# Mutating a minibinder against a viral phosphoheptose isomerase

The target was phosphoheptose isomerase from Organic Lake phycodnavirus 2, possibly a single domain of it.

Target sequence: MIYYIDIDGTICYTKGSDYDNSKPDLKKIKQVNELYDKGHEIHYWTSRGGMSGKDWYLFTIAQLNEWGCKFTSIKLGKPVYDKWVDDKAINEKDFFNG

Starting minibinder: GMIYYYRVTIEQKEPDKSLAPENLNFAYYVIKRIKEYVREISVEIGQTSISMEIETTLSKEEVEKIFEEIVSNGPMADKVEFKVEYLRERPAQ

Backbone model:
């Protein structure tokens, strides 16, 4: 399968836009890595840096590497939104608790 | 003046997914150096490719010269090629 996976609030806890202090959820990261190892496509997609004026792109790349994330791609420049409505969307709680 | 949008794609000449760590390191190298010339609207870093949409006041030819210099001096210079494609433009105001 092809998965597009958010970062903040999904594989880590981030308070607001305090990306320097994001706390990785290593159990969730391990679950995603297992999907990757099984041959699924894992695309991390983030809206970090969209509105802040601070360059979070290089920091995010380094942070995912540090956390040991395996992925097919990292996508930056996701639109900033409050709610995402889509027929193929799944809430992170349902995805990881399954 | 005008603000231009381009798609820049950097791809391995002979795709090799085992070079994904080197490709990620190369993407870091490119992004770090291109920041003073352009604003990245989106970036995708794959296992064998780097694709970005950029916003700039520079012409396509000027962007090509900058990327040629950056790519040719980087750690994967002999393994990659790039292209710049015009997407759209808008007035600066």
């Amino acid at each position: 399968m092809i998965y597009y996976i958010d970062i903040d609030g999904t594989i880590c806890y981030t308070k607001g836009s305090d990306y320097d202090n994001s706390k990785p959820d290593l159990k969730k990261i391990k679950q995603v890595n297992e999907l990757y190892d099984k041959g699924h496509e894992i695309h991390y997609w983030t809206s970090r840096g969209g509105m802040s004026g601070k360059d979070w792109y290089l920091f995010t790349i380094a942070q995912l590497n540090e956390w040991g994330c395996k992925f097919t791609s990292i996508k930056l420049g996701k639109p900033v939104y409050d709610k995402w409505v889509d027929d193929k969307a799944i809430n992170e709680k349902d995805f990881f608790n399954g | 003046g005008m603000i231009y949008y381009y798609r820049v794609t950097i791809e391995q000449k002979e795709p090799d997914k085992s070079l994904a760590p080197e490709n990620l390191n190369f993407a870091y190298y490119v992004i770090k150096r291109i920041k003073e010339y352009v604003r990245e609207i989106s970036v995708e870093i794959g296992q064998t490719s780097i694709s970005m949409e950029i916003e700039t006041t520079l012409s396509k030819e000027e962007v090509e010269k900058i990327f040629e210099e950056i790519v040719s001096n980087g750690p994967m210079a002999d393994k990659v090629e790039f292209k710049v494609e015009y997407l759209r433009e808008r007035p600066a105001q």

All structures and outcomes here were predicted by computer, and none was tested experimentally.

## Round 1: L24I and I31V

Both mutations lay in the binder's first helix, where Leu24 rested against target Ile61 and Ile31 against target Leu58. The pair was computed to be unfavorable relative to the starting design, which remained the template. No reliable bound structure emerged. Isoleucine branches closer to the backbone than leucine, and valine is shorter than isoleucine, so either could have loosened the hydrophobic fit.

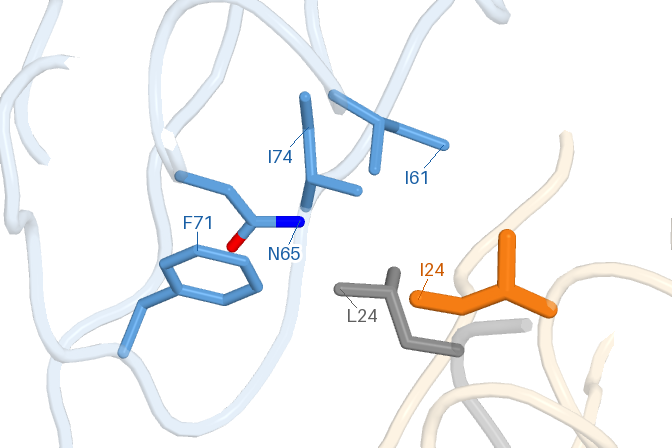
L24I near target Ile61, Asn65, Phe71 and Ile74, with the old side chain gray, the new one orange and target residues blue. In every panel, a dashed line is a polar contact in that particular model; the text follows the consensus of the predictions, so the two can differ.

## Round 2: I31T and S42D

Binder Ile31, which contacted target Leu58, became threonine, while Ser42, a loop residue grazing target Leu76 and Gly77, became aspartate. The change was computed to be unfavorable and was dropped. The binder could not be placed with confidence. A hydroxyl beside a leucine may have been a poor match, although the new charge could also have contributed.

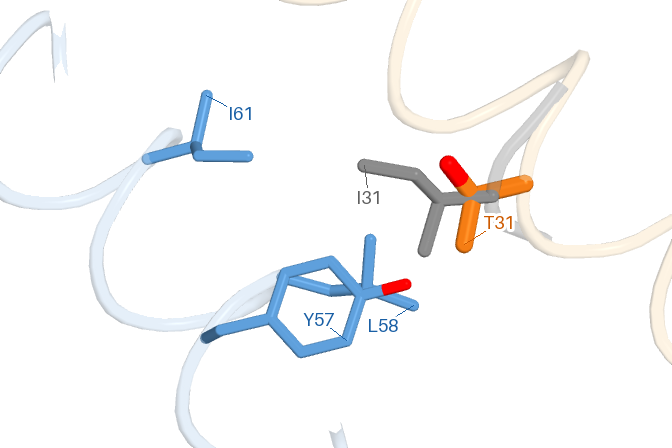
I31T with target Tyr57, Leu58 and Ile61.

## Round 3: I41Q and S42A

These neighbors in the binder's loop made only glancing contacts, Ile41 with target Tyr57 and Gly77, and Ser42 with target Leu76 and Gly77. Replacing them was computed to be unfavorable, so the template stood. The binding position became uncertain, which such faint original contacts did not explain.

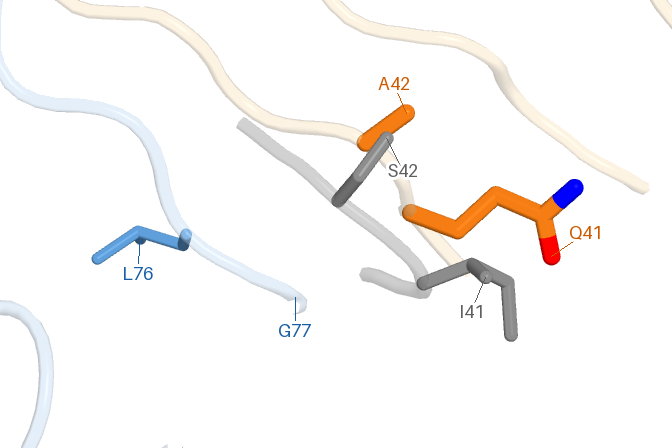
I41Q and S42A beside target Leu76 and Gly77.

## Round 4: G46T and Q47E

Gly46, in the binder's second strand, brushed target Thr72 and Ser73. The following loop residue, Gln47, hydrogen-bonded to target Tyr36 and lay against target Thr72. This pair was computed to be strongly favorable and became the template.

Glu47 kept both contacts and added a backbone-to-backbone hydrogen bond with target Thr72, while Thr46 touched the target only lightly. The binder's helix also gained packing: Leu24 on target Ile74, Tyr28 on target Ile61 and Lys35 on target Leu58. Threonine favors an extended backbone, and a carboxylate accepts hydrogen bonds well from tyrosine, so either mutation might have seated the binder better.

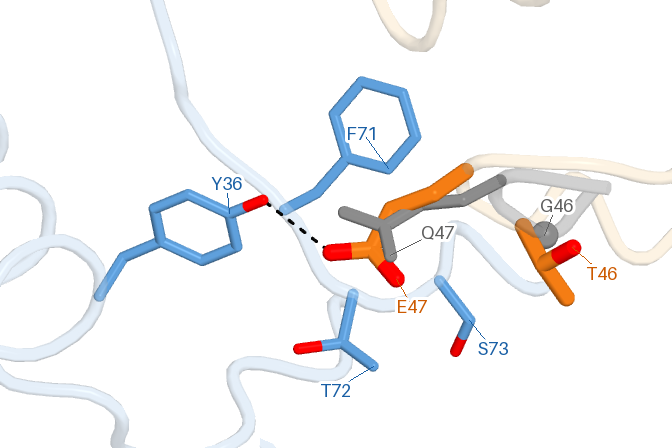
Q47E and G46T with target Tyr36, Phe71, Thr72 and Ser73.

## Round 5: N25L and V43I

Asn25, in the binder's helix, scarcely reached target Asn65. Binder Val43, just before the second strand, lay against target Tyr57 and Leu76 and shared a backbone hydrogen bond with the latter. The mutations were computed to be favorable, and both were carried forward.

Leu25 now packed against target Asn65, and Ile43 preserved the valine's contacts. The gain may have come from the new helix contact, from an extra carbon filling space at position 43, or from both.

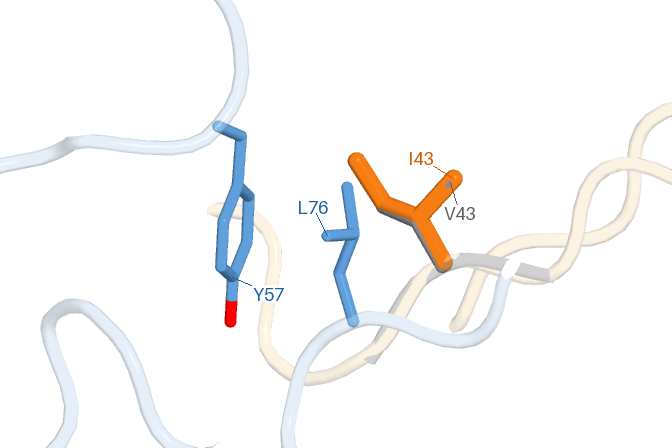
V43I with target Tyr57 and Leu76.

## Round 6: I45Y and E47L

Ile45, in the binder's second strand, packed against target Ile61 and paired its backbone with target Ile74. Binder Glu47 hydrogen-bonded to target Tyr36 and Thr72. The variant was computed to be strongly unfavorable and was set aside. It had no dependable binding position. Tyrosine may have been too bulky for the isoleucine's space, and leucine's side chain could not hydrogen-bond to target Tyr36.

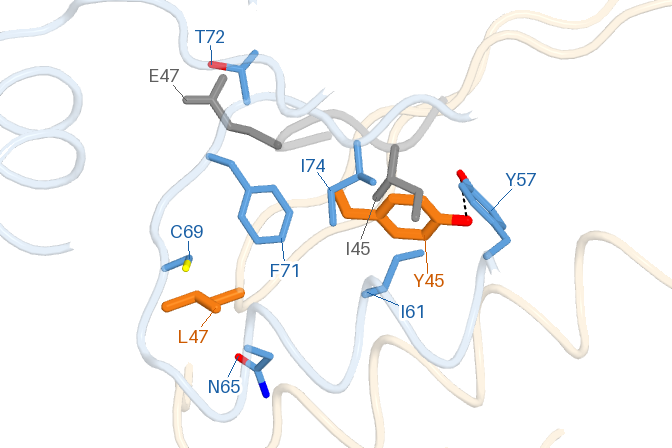
I45Y and E47L among target residues including Ile61, Phe71, Thr72 and Ile74.

## Round 7: I41V and E44R

In the template, binder Ile41 made a hydrogen bond through its backbone to target Tyr57, and Glu44, on the second strand, formed a salt bridge with target Lys75. Together the mutations were computed to be highly unfavorable, and neither was kept. The complex could not be modelled confidently. Arginine facing lysine would turn attraction into repulsion, a plausible cause, though the valine was not tested separately.

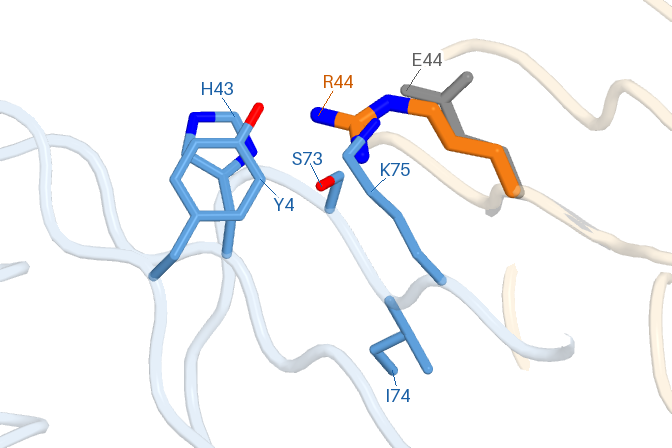
E44R, laid onto the template's pose, near target Ser73, Ile74 and Lys75.

## Round 8: I43G and E44L

Binder Ile43 nestled against target Tyr57 and Leu76, and its neighbor Glu44 paired with target Lys75. Computed to be strongly unfavorable, the replacements left the template unchanged. No trustworthy arrangement of the two proteins was found. Glycine probably removed packing and loosened a backbone that had bonded to the target, while leucine offered the lysine no opposite charge.

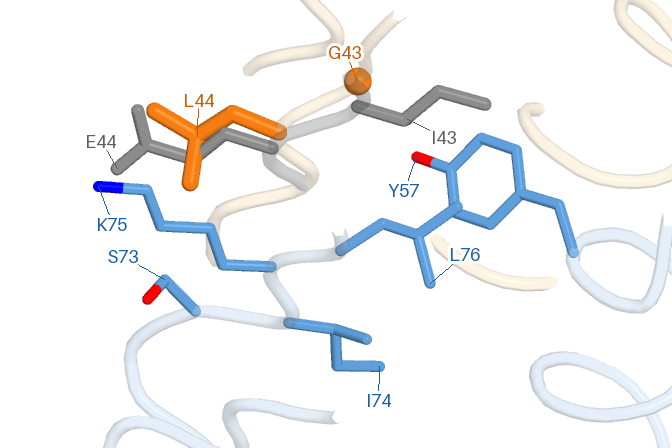
I43G and E44L with target Tyr57, Ile74, Lys75 and Leu76.

## Round 9: E40R and E47V

Glu40, in the binder's loop, lay on target Tyr57, close to the like charge of target Asp55. Binder Glu47 supplied the hydrogen bonds to target Tyr36 and Thr72. The combination was computed to be markedly unfavorable and was discarded. The binder's placement was again unreliable. Arginine might have relieved the repulsion, but any such benefit was outweighed, perhaps by its own bulk or by valine's inability to bond to target Tyr36.

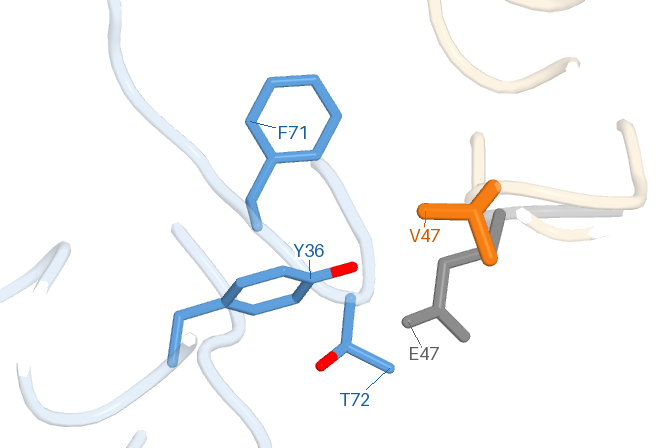
E47V beside target Tyr36, Phe71 and Thr72.

## Round 10: M2I and I31V

Met2, in the binder's first strand, had no consistent contact with the target, whereas binder Ile31 touched target Leu58. The pair was computed to be about neutral, and the template was retained. Ile2 likewise made no lasting contact, and Val31 still reached target Leu58. This tolerance suggested that L24I had been the costlier mutation in round 1, although the template had changed since then.

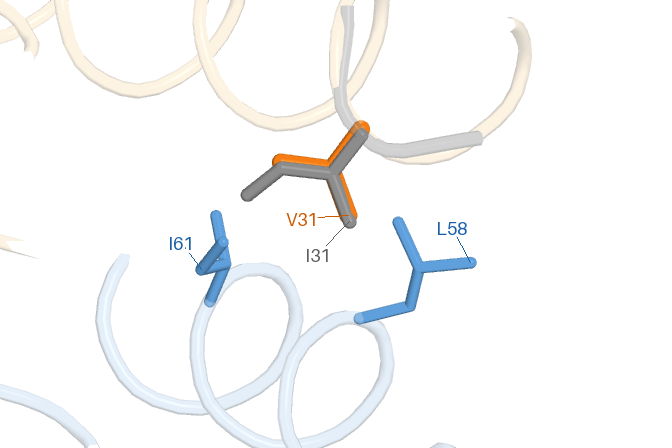
I31V with target Leu58 and Ile61.

## Round 11: S42T and I43L

Binder Ser42 skimmed target Tyr57 and Leu76, while Ile43 packed on both and hydrogen-bonded to the latter's backbone. These conservative mutations were computed to be strongly unfavorable and were not adopted.

Leu43 kept the isoleucine's contacts, Thr42 grazed only target Leu76, and binder Glu47 even gained packing on target Tyr36. The contacts therefore did not explain the loss. Position 43 may have preferred a β-branched residue, which suits an extended backbone, or position 42 may have resisted change.

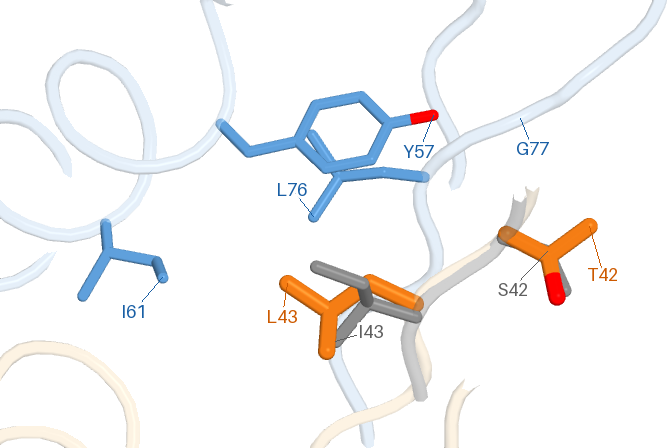
I43L and S42T with target Tyr57, Ile61, Leu76 and Gly77.

## Round 12: E44A and I45Y

On the binder's second strand, Glu44 formed the salt bridge to target Lys75, and Ile45 contacted target Ile61 and Ile74. The result was computed to be very unfavorable, so the template stayed. No confident complex was obtained. Alanine gave up the charge pair, and tyrosine may again have crowded the interface, but their effects could not be separated.

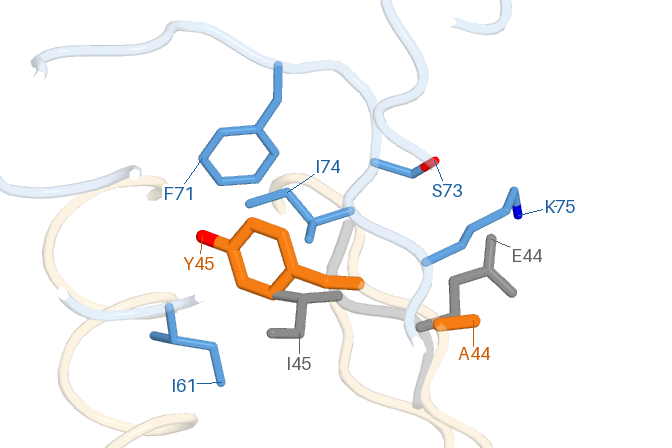
I45Y and E44A, laid onto the template's pose, with target Ile61, Phe71, Ile74 and Lys75.

## Round 13: I41L and E47P

The backbone of binder Ile41 hydrogen-bonded to target Tyr57, and binder Glu47 bonded to target Tyr36 and Thr72. Mutating both was computed to be strongly unfavorable, and the variant was dropped.

Leu41 only brushed target Tyr57. Pro47 still lay against target Thr72 but made neither of the glutamate's hydrogen bonds. Proline lacks both a backbone NH and a polar side chain, which likely accounted for part of the loss.

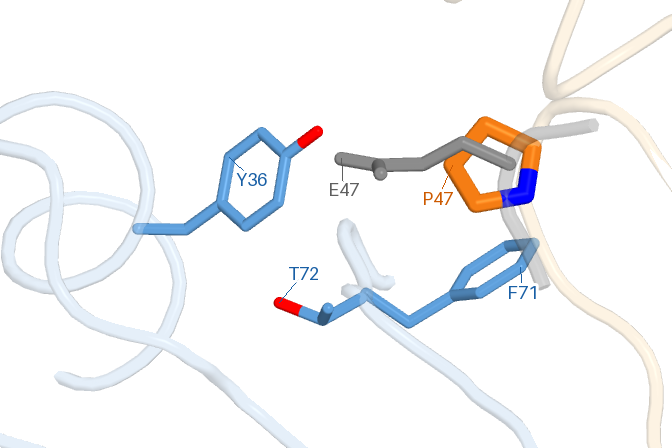
E47P with target Tyr36, Phe71 and Thr72.

## Round 14: I31L and I41E

Ile31, in the binder's helix, rested on target Leu58, and Ile41, in its loop, made the backbone hydrogen bond to target Tyr57. This variant was computed to be strongly favorable and replaced the template.

Leu31 packed on target Tyr57 instead, while Glu41 lost the hydrogen bond and merely grazed target Leu76 and Gly77. Nearby, binder Val38 gained contact with target Tyr57, and binder Glu40 packed on target Gly49 and no longer sat close to target Asp55. The loop had apparently settled differently, with better packing around the tyrosine and less repulsion, though either mutation could have caused this.

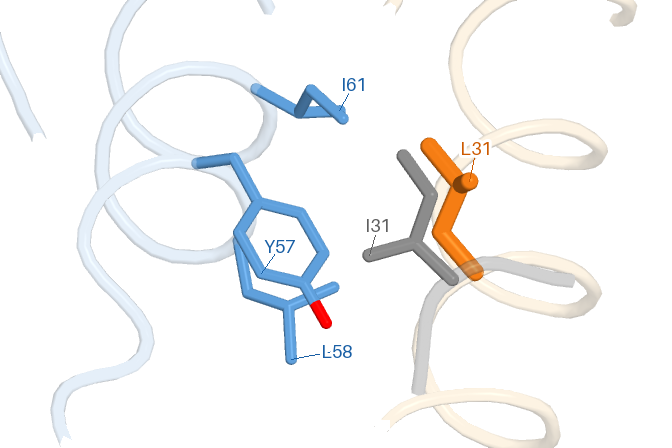
I31L with target Tyr57, Leu58 and Ile61.

## Round 15: I43V and E47Q

These mutations restored two starting residues. Binder Ile43 had packed on target Tyr57 and Leu76, and Glu47 had bonded to target Tyr36 and Thr72. The reversal was computed to be highly unfavorable and was not kept.

Val43 held on to target Leu76 but lost Tyr57. Gln47 kept the bond to target Tyr36 but lost the backbone bond to Thr72, and binder Lys35 stopped packing on target Leu58. Small changes at both ends of the strand seemed to have loosened the fit.

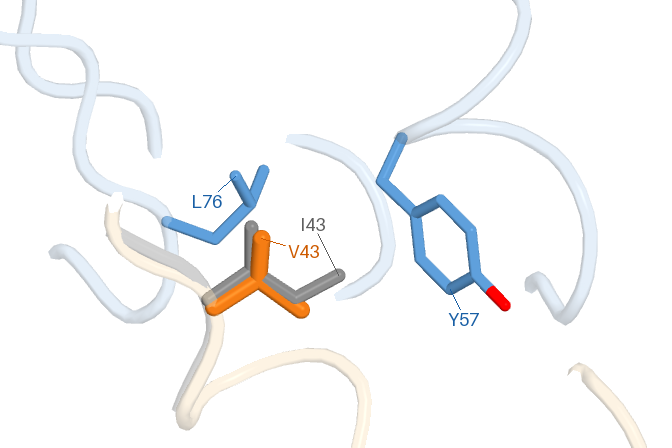
I43V beside target Tyr57 and Leu76.

## Round 16: L25D and E40L

Binder Leu25 packed against target Asn65. Binder Glu40 lay against target Gly49 and Tyr57 and hydrogen-bonded to the backbone of target Gly50. The two mutations were computed to be strongly unfavorable, leaving the template in place.

Asp25 formed a hydrogen bond to target Asn65, but Leu40 retained only the tyrosine contact. In the binder's helix, Leu31 lost target Tyr57, and Lys32 and Lys35 lost target Leu58. The new hydrogen bond apparently could not repay the lost packing and loop anchor.

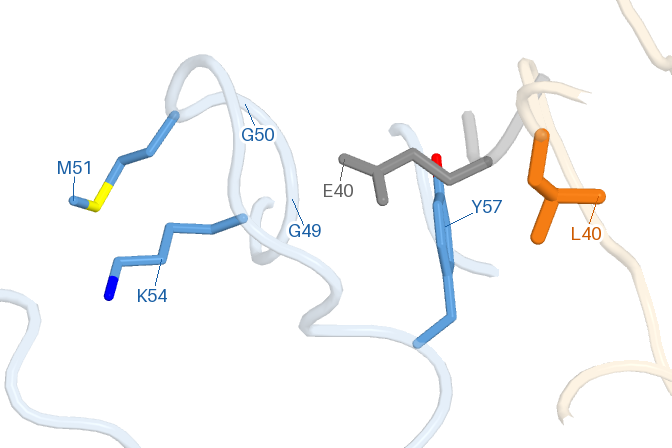
E40L with target Gly49, Gly50, Met51, Lys54 and Tyr57.

## Round 17: L25F and K35E

Along the binder's helix, Leu25 touched target Asn65, while Lys35 formed a salt bridge with target Asp55 and lay across target Leu58. The pair was computed to be markedly unfavorable and was discarded.

Phe25 found no stable contact. Glu35 still packed on target Leu58 but placed a negative charge near target Asp55. Repulsion in place of a salt bridge probably hurt, as may the lost contact at position 25.

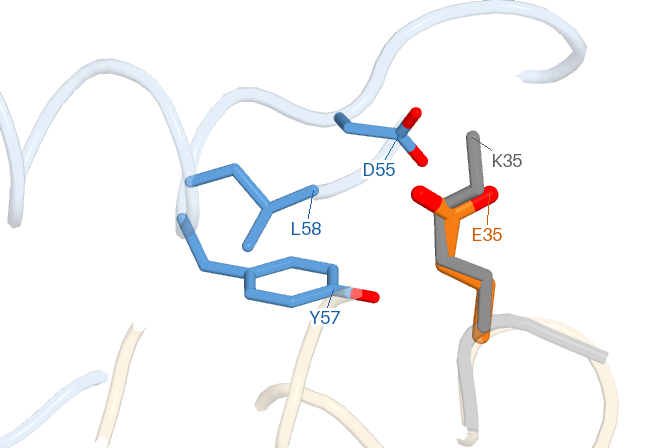
K35E with target Asp55, Tyr57 and Leu58.

## The final design and what the target favors

The best design was the template from round 14, carrying N25L, I31L, I41E, V43I, G46T and Q47E. It was computed to be far more favorable than the start, with a confidently predicted interface.

Final minibinder: GMIYYYRVTIEQKEPDKSLAPENLLFAYYVLKRIKEYVREESIEITETSISMEIETTLSKEEVEKIFEEIVSNGPMADKVEFKVEYLRERPAQ

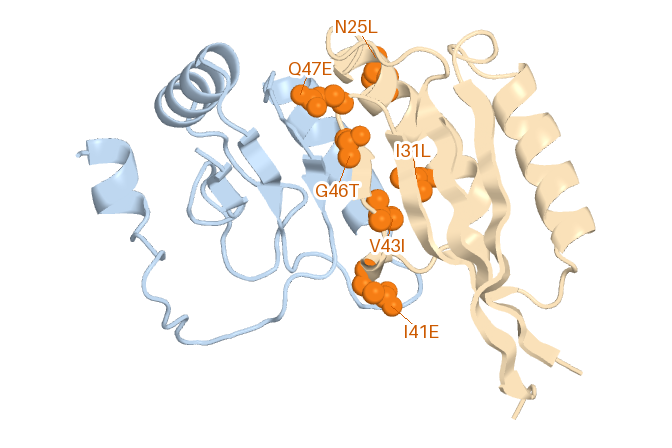
The whole final complex, with the target pale blue, the binder pale orange and side chains that differ from the start as orange spheres.

Because mutations came in pairs, preferences at single positions remained inferences. The predictions favored a largely hydrophobic binder helix against the target's helix: Leu24 on target Ile61, Asn65, Phe71 and Ile74, Leu25 on target Asn65, and Tyr28 on target Leu58, Ile61 and Ala62. Binder Lys32 and Lys35 covered target Leu58, with Lys35 also supplying a positive charge for target Asp55. Around target Tyr57 they favored binder Leu31, Val38 and Glu40, the last also bonding to the backbone of target Gly50.

They also favored backbone hydrogen bonds from binder positions 43, 45 and 47 to target Leu76, Ile74 and Thr72. Isoleucine suited 43 and 45, and glutamate suited 47, facing target Tyr36. Glutamate was also preferred at 44, beside target Lys75, although the final model showed packing there without the earlier salt bridge. Binder Glu41 and Thr46 accompanied large gains while hardly touching the target.

The predictions argued against like charges opposite target Asp55 or Lys75, tyrosine at binder position 45, shorter side chains or leucine at 43, and nonpolar residues, including proline, at 44 or 47 where these were tried.